Biochemist: The target is an ATP-binding cassette domain-containing protein from Streptococcus dysgalactiae: MEILTLSHYQLEVGGNLLLSINQLHLHQGDKVFLIGDNGSGKTSFLQTLIGERRSYQGQLSLHSDVAYLLQLQAAQNQSGGEKVMASLKALFQKNASLLILDEPTNYLDLVAMEALERCLKQYPYPFVLVSHDQQFVSSVVNRCYVIRDGQLEEIDKDHF

The starting minibinder is: MDDDDIAPVFFRIRSPDGKHVLLVKVVLKEDGTRVEMRPLDEEPDEDWYRRVLEEIKRLFGLV

Predicted complex (target, then binder):
């Protein structure tokens, strides 16, 4: 079953074409790692999936509810880590048919990391994960995409 | 989006009849939790809006 379909998708930010995707199909069972440098359009792309951003052309068809954790830049204390954990707990309890996690490990200790890994391994629906922790990612994903030169390219999950 | 927001969560929730979509933003702040809800297109009926809000509050321990 297809969850997300993109066709001739073009993302524009500030009037500039940032990302072009000719074809993308995500299916039930896809556990996706998304790679992209800062400024590559990664966050803006995810925002179009949730509906927060509408600055794209082409076709975007999404057949699922979405739960999305947005990465913050400023959470650097214990209170911030507790809030990340509370948000993650709510996201998993919602059990949305598409889960998007943007850098969910930044404020987690080892015990929390292991809990998140277990939750993702048991998650019955597709998810999209953005993370710099490659060991964590390799244990839970089965597909990998990289944003490179304004395009989305699938790569081998063991090659990132 | 606010740079001071810690781990904001968005939900995209479709109504049972498939005709309406709510975008929900939840931000946990030091002085409390903020829940913002807006329809993507048409305003949904009040009963469904209220049920979504109550579900979100339950998920974050606000009820």
């Amino acid at each position: 079953m297809e969850i997300l379909t993109l066709s001739h998708y073009q993302l524009e930010v500030g009037g500039n074409l940032l990302l072009s995707i000719n074809q993308l199909h995500l299916h039930q069972g896809d556990k996706v790692f998304l790679i992209g440098d800062n400024g590559s359009g990664k966050t803006s792309f995810l925002q179009t999936l949730i509906g927060e951003r509408r600055s794209y052309q082409g076709q975007l068809s999404l057949h699922s509810d979405v739960a999305y954790l947005l990465q913050l830049q400023a959470a650097q204390n214990q209170s911030g880590g507790e809030k990340v954990m509370a948000s993650l707990k709510a996201l998993f309890q919602k059990n949305a048919s598409l889960l998007i996690l943007d850098e969910p490990t930044n404020y987690l200790d080892l015990v929390a990391m292991e809990a998140l890994e277990r939750c993702l391994k048991q998650y019955p629906y597709p998810f999209v994960l953005v993370s710099h922790d490659q060991q964590f990612v390799s244990s839970v994903v089965n597909r990998c995409y990289v944003i490179r030169d304004g395009q989305l390219e699938e790569i081998d999950k063991d090659h990132f | 989006m606010d740079d001071d927001d810690i781990a904001p969560v968005f939900f995209r929730i479709r109504s049972p009849d498939g005709k309406h979509v709510l975008l929900v933003k939840v931000v946990l702040k030091e002085d409390g939790t903020r829940v913002e809800m807006r329809p993507l297109d048409e305003e949904p009926d009040e009963d469904w809006y209220r049920r979504v809000l109550e579900e979100i509050k339950r998920l974050f321990g606000l009820v």

Where do they meet?

Structural biologist: The binder's first strand pairs with the target strand running through Val66, Tyr68 and Leu70. Its side chains reach target Ile50 and Glu52 on one side and the helix bearing Lys83, Val84 and Lys94 on the other, which the binder's helix also touches. All structures and outcomes here are computed by a prediction model, not measured.

Biochemist: What happens with Asp5 to Glu and Leu28 to Val?

Structural biologist: The variant ranks better and becomes the current lead. Glu5 brushes target Ala74 as well as Leu72, and Val28 keeps leucine's contact with target Lys83. Binder Ala7 gains target Leu69, although binder Asp41 loses its salt bridge to target Arg54. Neither substitution can be credited alone.

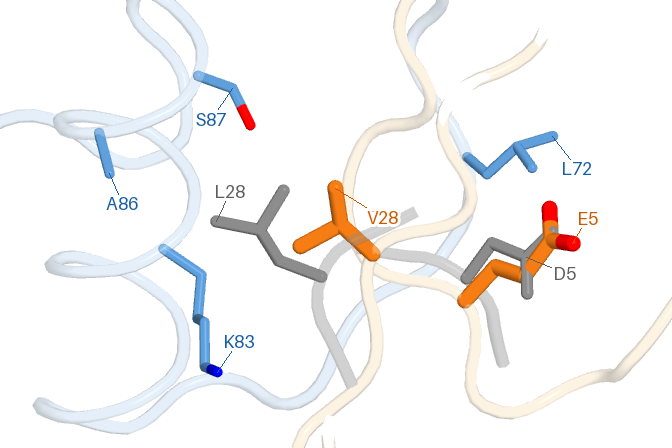
Leu28 to Val and Asp5 to Glu near target Leu72 and Lys83, with old side chains gray, new ones orange and target residues blue. Each close-up shows one of several predicted models, with close polar atoms joined by dashes; only those that persist from model to model count as bonds in the text.

Biochemist: And Glu55 to Asp with Leu59 to Trp?

Structural biologist: The modelled interface deteriorates sharply. Glu55 lies against target Lys94 and forms a salt bridge with it; aspartate, one carbon shorter, does neither, probably for lack of reach. Trp59 keeps target Lys94 but loses Gln93.

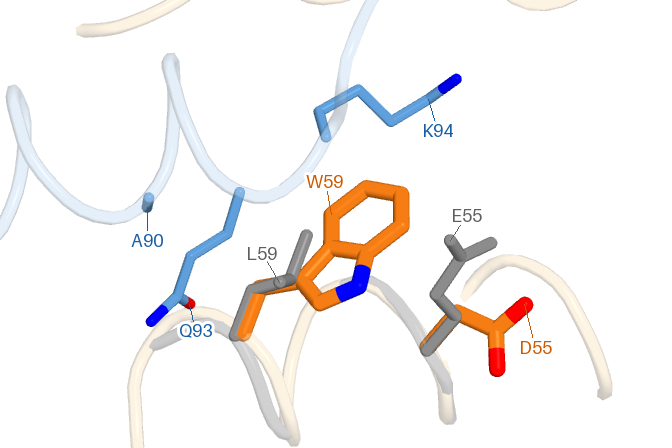
Leu59 to Trp and Glu55 to Asp beside target Gln93 and Lys94.

Biochemist: How about Pro8 to Met and Arg12 to Asp?

Structural biologist: That pair is expected to hurt. Both positions keep their backbone hydrogen bonds, but Met8 no longer rests against target Leu70. Arg12 touches target Ile50, Leu62 and Val66, whereas the shorter aspartate loses Leu62 and puts a charge beside nonpolar side chains, a plausible cost.

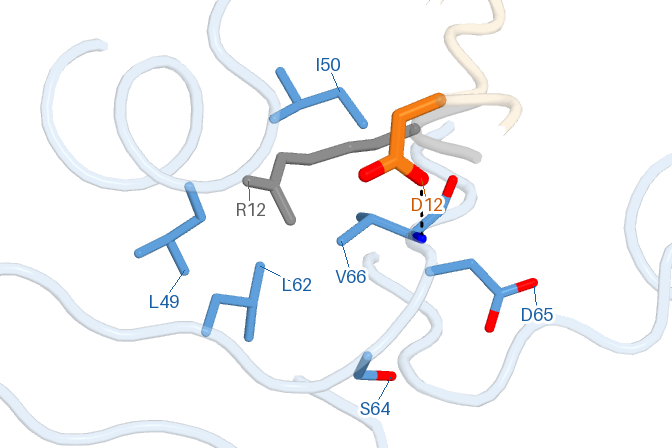
Arg12 to Asp near target Ile50, Leu62 and Val66.

Biochemist: What about Phe11 to Leu, Arg14 to His, Glu30 to Asn and Phe60 to Tyr?

Structural biologist: The combination is inferior by the score. Leu11 keeps target Ala67 but loses the ring's contact with Lys94, and Asn30 gives up the hydrogen bond to target Ser79. Those losses may outweigh the contact His14 adds with target Ser64. Tyr60 keeps the same partners.

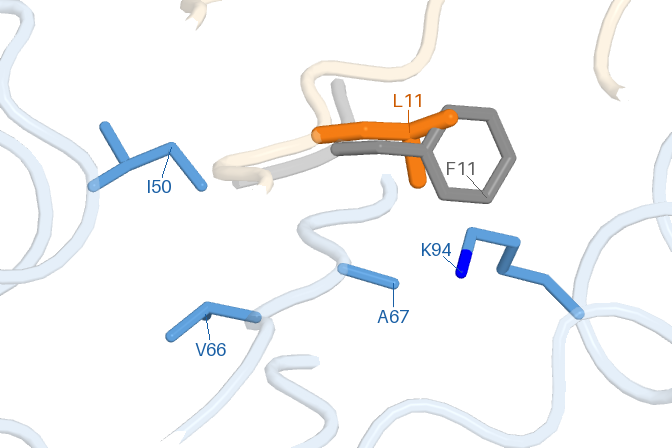
Phe11 to Leu near target Ala67 and Lys94.

Biochemist: Suppose Phe60 to Tyr comes with Ile13 to Ala?

Structural biologist: This ranks worse than the current lead. Tyr60 still meets target Ser87 and Ala90, but Ala13 loses isoleucine's contact with target Lys94. Uncovering that lysine's nonpolar stem may matter, though a cost from the tyrosine cannot be excluded.

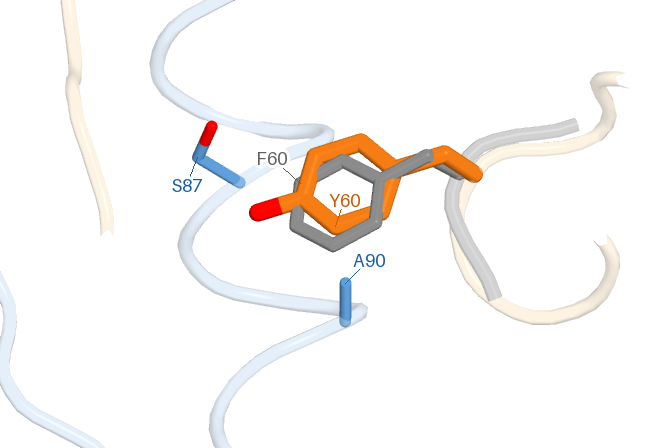
Phe60 to Tyr beside target Ser87 and Ala90.

Biochemist: What do Leu23 to Tyr and Lys29 to Tyr do?

Structural biologist: They are expected to hurt considerably. Leu23 covers target Ile50, Gly51 and Glu52, while tyrosine keeps only Glu52, adding a hydrogen bond to it. That bond may be poor compensation for the lost nonpolar contact. Position 29 only grazes target Lys83 either way.

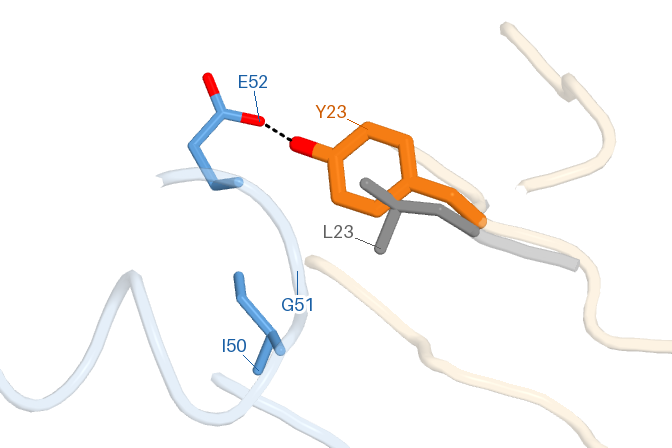
Leu23 to Tyr near target Ile50, Gly51 and Glu52.

Biochemist: And Asp3 to Pro, Ala7 to Val, Pro8 to Ile and Asp45 to Ser?

Structural biologist: The modelled interface improves, making this the current lead, with all four carried forward. Val7 adds target Val84 to alanine's contact with Leu69. Ile8 keeps the backbone bond to target Leu70 and touches Leu72, though it no longer rests against Leu70. Valine and isoleucine both favor strands, which may steady the pairing. Pro3 only skims target Gln73, and position 45 makes no lasting contact.

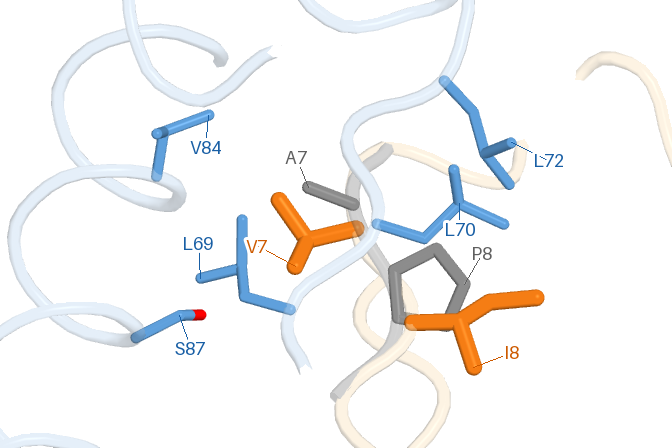
Pro8 to Ile and Ala7 to Val among target Leu69, Leu70, Leu72 and Val84.

Biochemist: What comes of Phe10 to Pro, Leu23 to Val, Leu59 to Phe and Phe60 to Gln?

Structural biologist: The variant ranks far worse, and its position on the target becomes uncertain. In the lead, Phe10 touches target Ile50, Glu52 and Tyr68 and pairs with Tyr68's backbone. Proline lacks both the aromatic ring and the amide hydrogen, making it a suspect, but the other substitutions also alter contacting residues.

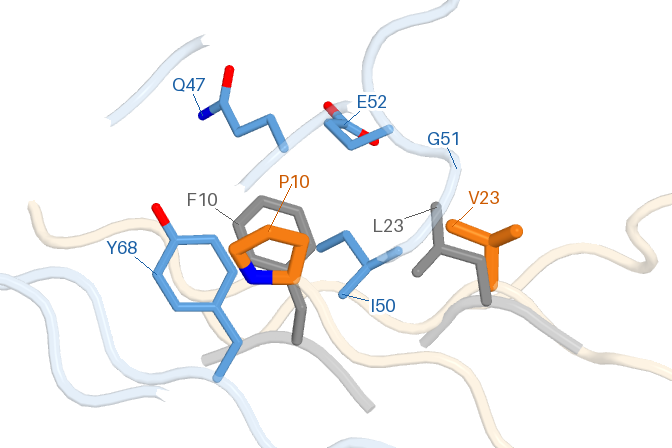
Phe10 to Pro and Leu23 to Val, overlaid on the lead's pose near target Ile50, Glu52 and Tyr68.

Biochemist: How do Met1 to Asn and Leu22 to Tyr fare?

Structural biologist: They are greatly inferior by the score. Polar Asn1 loses methionine's contact with target Leu72, and binder Glu30 loses its bond to target Ser79. Neither residue at position 22 holds a target contact, so any effect there is presumably indirect.

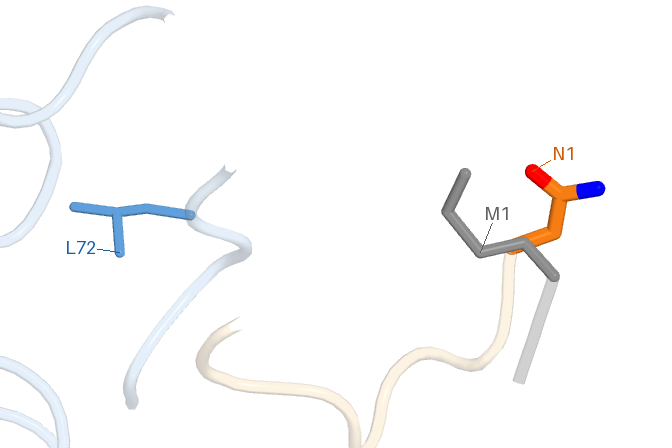
Met1 to Asn near target Leu72.

Biochemist: And Trp48 to Phe with Val63 to Ile?

Structural biologist: The modelled interface deteriorates markedly. Neither position has a steady target contact before or after, and small shifts elsewhere do not explain the drop. The binder's own fold may be affected.

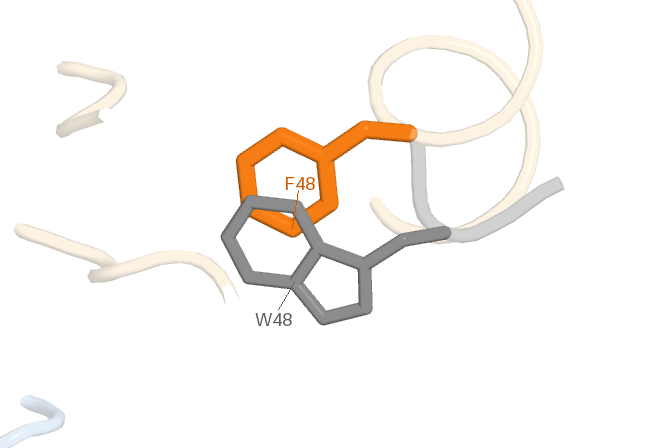
Trp48 to Phe, with no target residue close enough to draw.

Biochemist: What about Arg12 to Ser and Lys29 to Leu?

Structural biologist: These rank much worse. Ser12 keeps the backbone pairing with target Val66 and hydrogen-bonds to Ile50's backbone, but loses arginine's packing against Ile50, Leu62 and Val66. Leu29 gains a backbone bond to target Lys83. The new bonds apparently cannot replace the long side chain.

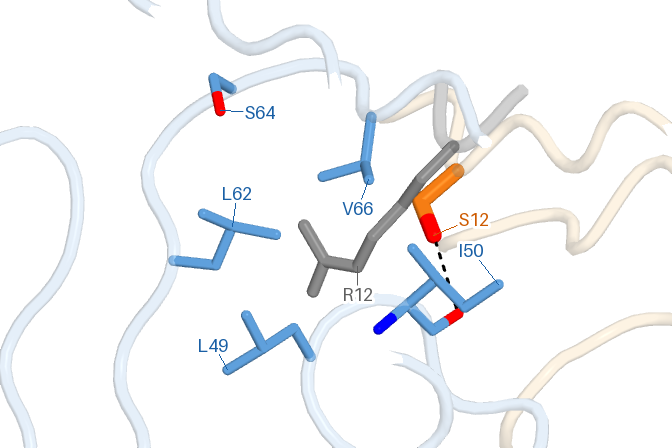
Arg12 to Ser near target Ile50, Leu62 and Val66.

Biochemist: Take Val7 to Ile, Phe10 to Asp, Arg12 to Asn and Leu59 to Phe.

Structural biologist: Together they are expected to hurt badly, and no reliable binding arrangement emerges. Asp10 would put a negative charge near target Glu52, and both it and Asn12 would offer less cover for target Ile50. That is inference, since there are no trustworthy new contacts to inspect.

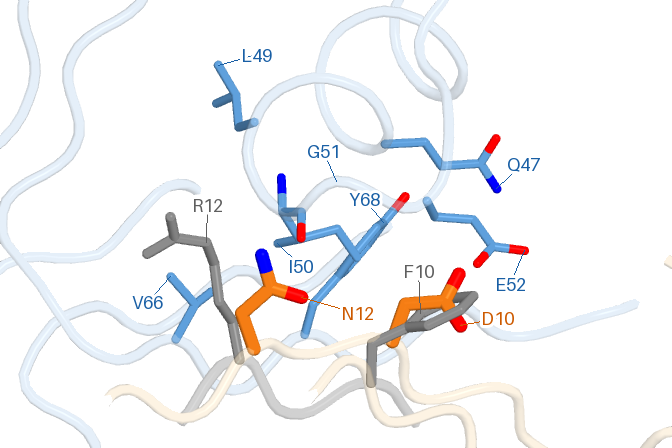
Arg12 to Asn and Phe10 to Asp, overlaid on the lead's pose near target Ile50, Glu52, Val66 and Tyr68.

Biochemist: What happens with Glu5 to Asp, Ile8 to Pro, Phe11 to Tyr and Tyr49 to Glu?

Structural biologist: The result is far inferior by the score. Positions 5 and 8 both lose target Leu72, and binder Ile6 loses its backbone bond to it, suggesting that this end of the strand loosens. Tyr11 adds target Leu91 to Ala67 and Lys94, while position 49 stays out of contact.

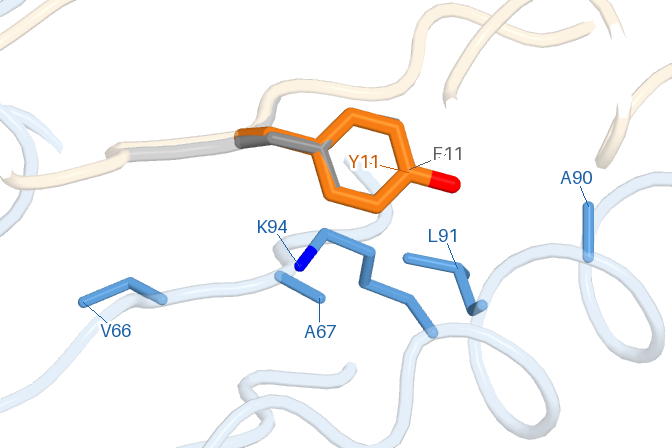
Phe11 to Tyr near target Ala67, Leu91 and Lys94.

Biochemist: And Glu5 to Gly with Ile8 to Val?

Structural biologist: The modelled interface deteriorates steeply. Both positions lose target Leu72. Val8's backbone bond moves from target Leu70 to Gln71, and binder Ile6's from Leu72 to Gln73. The pairing seems to slip by one residue, perhaps because the smaller side chains no longer hold it in register.

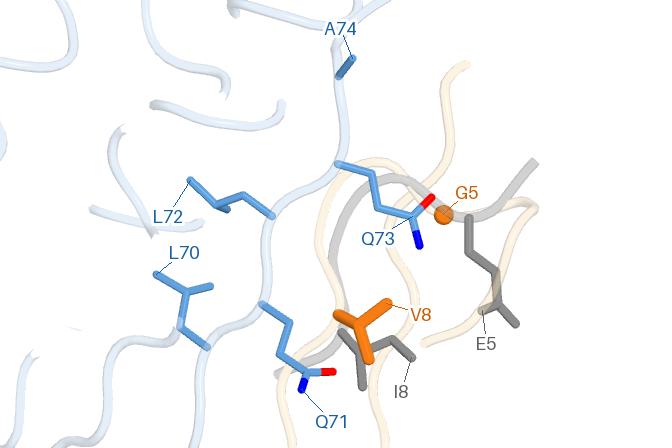
Ile8 to Val and Glu5 to Gly along target Leu70 to Ala74.

Biochemist: How about Arg12 to Met and Leu40 to Phe?

Structural biologist: This variant ranks far worse and cannot be placed with confidence. Methionine is long but lacks arginine's charged tip, so length alone may not suffice. Alternatively, phenylalanine may crowd target Gly51, which Leu40 touches in the lead.

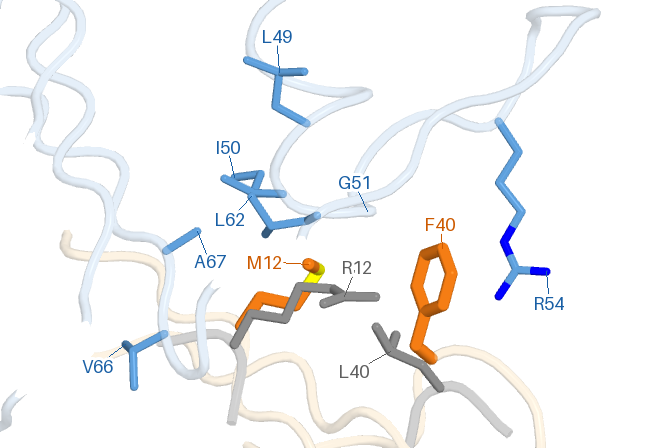
Arg12 to Met and Leu40 to Phe near target Ile50, Gly51, Leu62 and Val66.

Biochemist: And Arg12 to Phe with Arg38 to His?

Structural biologist: They are expected to hurt severely, with no dependable docking. A rigid ring may fit poorly where Arg12 lies. Shorter, mostly neutral histidine would probably lose Arg38's salt bridge to target Glu52 and its hydrogen bond to Gly51's backbone, even if it eases repulsion from target Arg54.

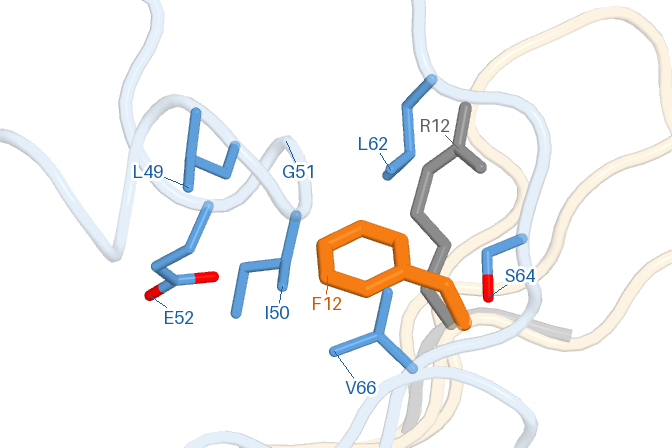
Arg12 to Phe, overlaid on the lead's pose near target Ile50, Leu62 and Val66.

Biochemist: Which design comes out best overall?

Structural biologist: The one combining Asp5 to Glu and Leu28 to Val with Asp3 to Pro, Ala7 to Val, Pro8 to Ile and Asp45 to Ser. It ranks better than the start, with a confidently predicted interface: MDPDEIVIVFFRIRSPDGKHVLLVKVVVKEDGTRVEMRPLDEEPSEDWYRRVLEEIKRLFGLV

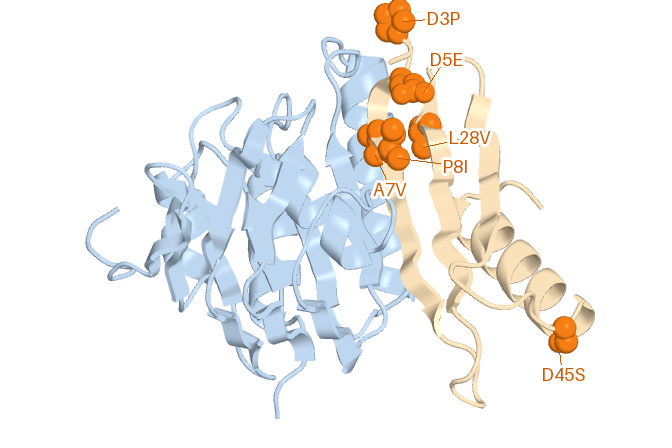
The final complex, with the target pale blue, the binder pale orange and side chains that differ from the start as orange spheres.

Biochemist: So what does this target want?

Structural biologist: The substitutions always come in groups, so individual preferences are inferred. The predictions favor a strand whose positions 6, 8, 10 and 12 pair with target Leu72, Leu70, Tyr68 and Val66. They favor branched nonpolar Val7 against target Leu69 and Val84, with Ile8, Glu5 and Met1 around Leu72.

Near target Ile50, they favor aromatic Phe10, aliphatic Leu23 and long, positive Arg12, with Arg38 pairing with target Glu52. Target Lys94 is best served by nonpolar cover from Phe11, Ile13 and Leu59 and a salt bridge from Glu55.

They disfavor variants that replace Phe10 or Arg12, shorten the side chains around target Leu72 or Lys94, or trade nonpolar contact for a hydrogen bond. Even conservative substitutions away from the interface call for caution.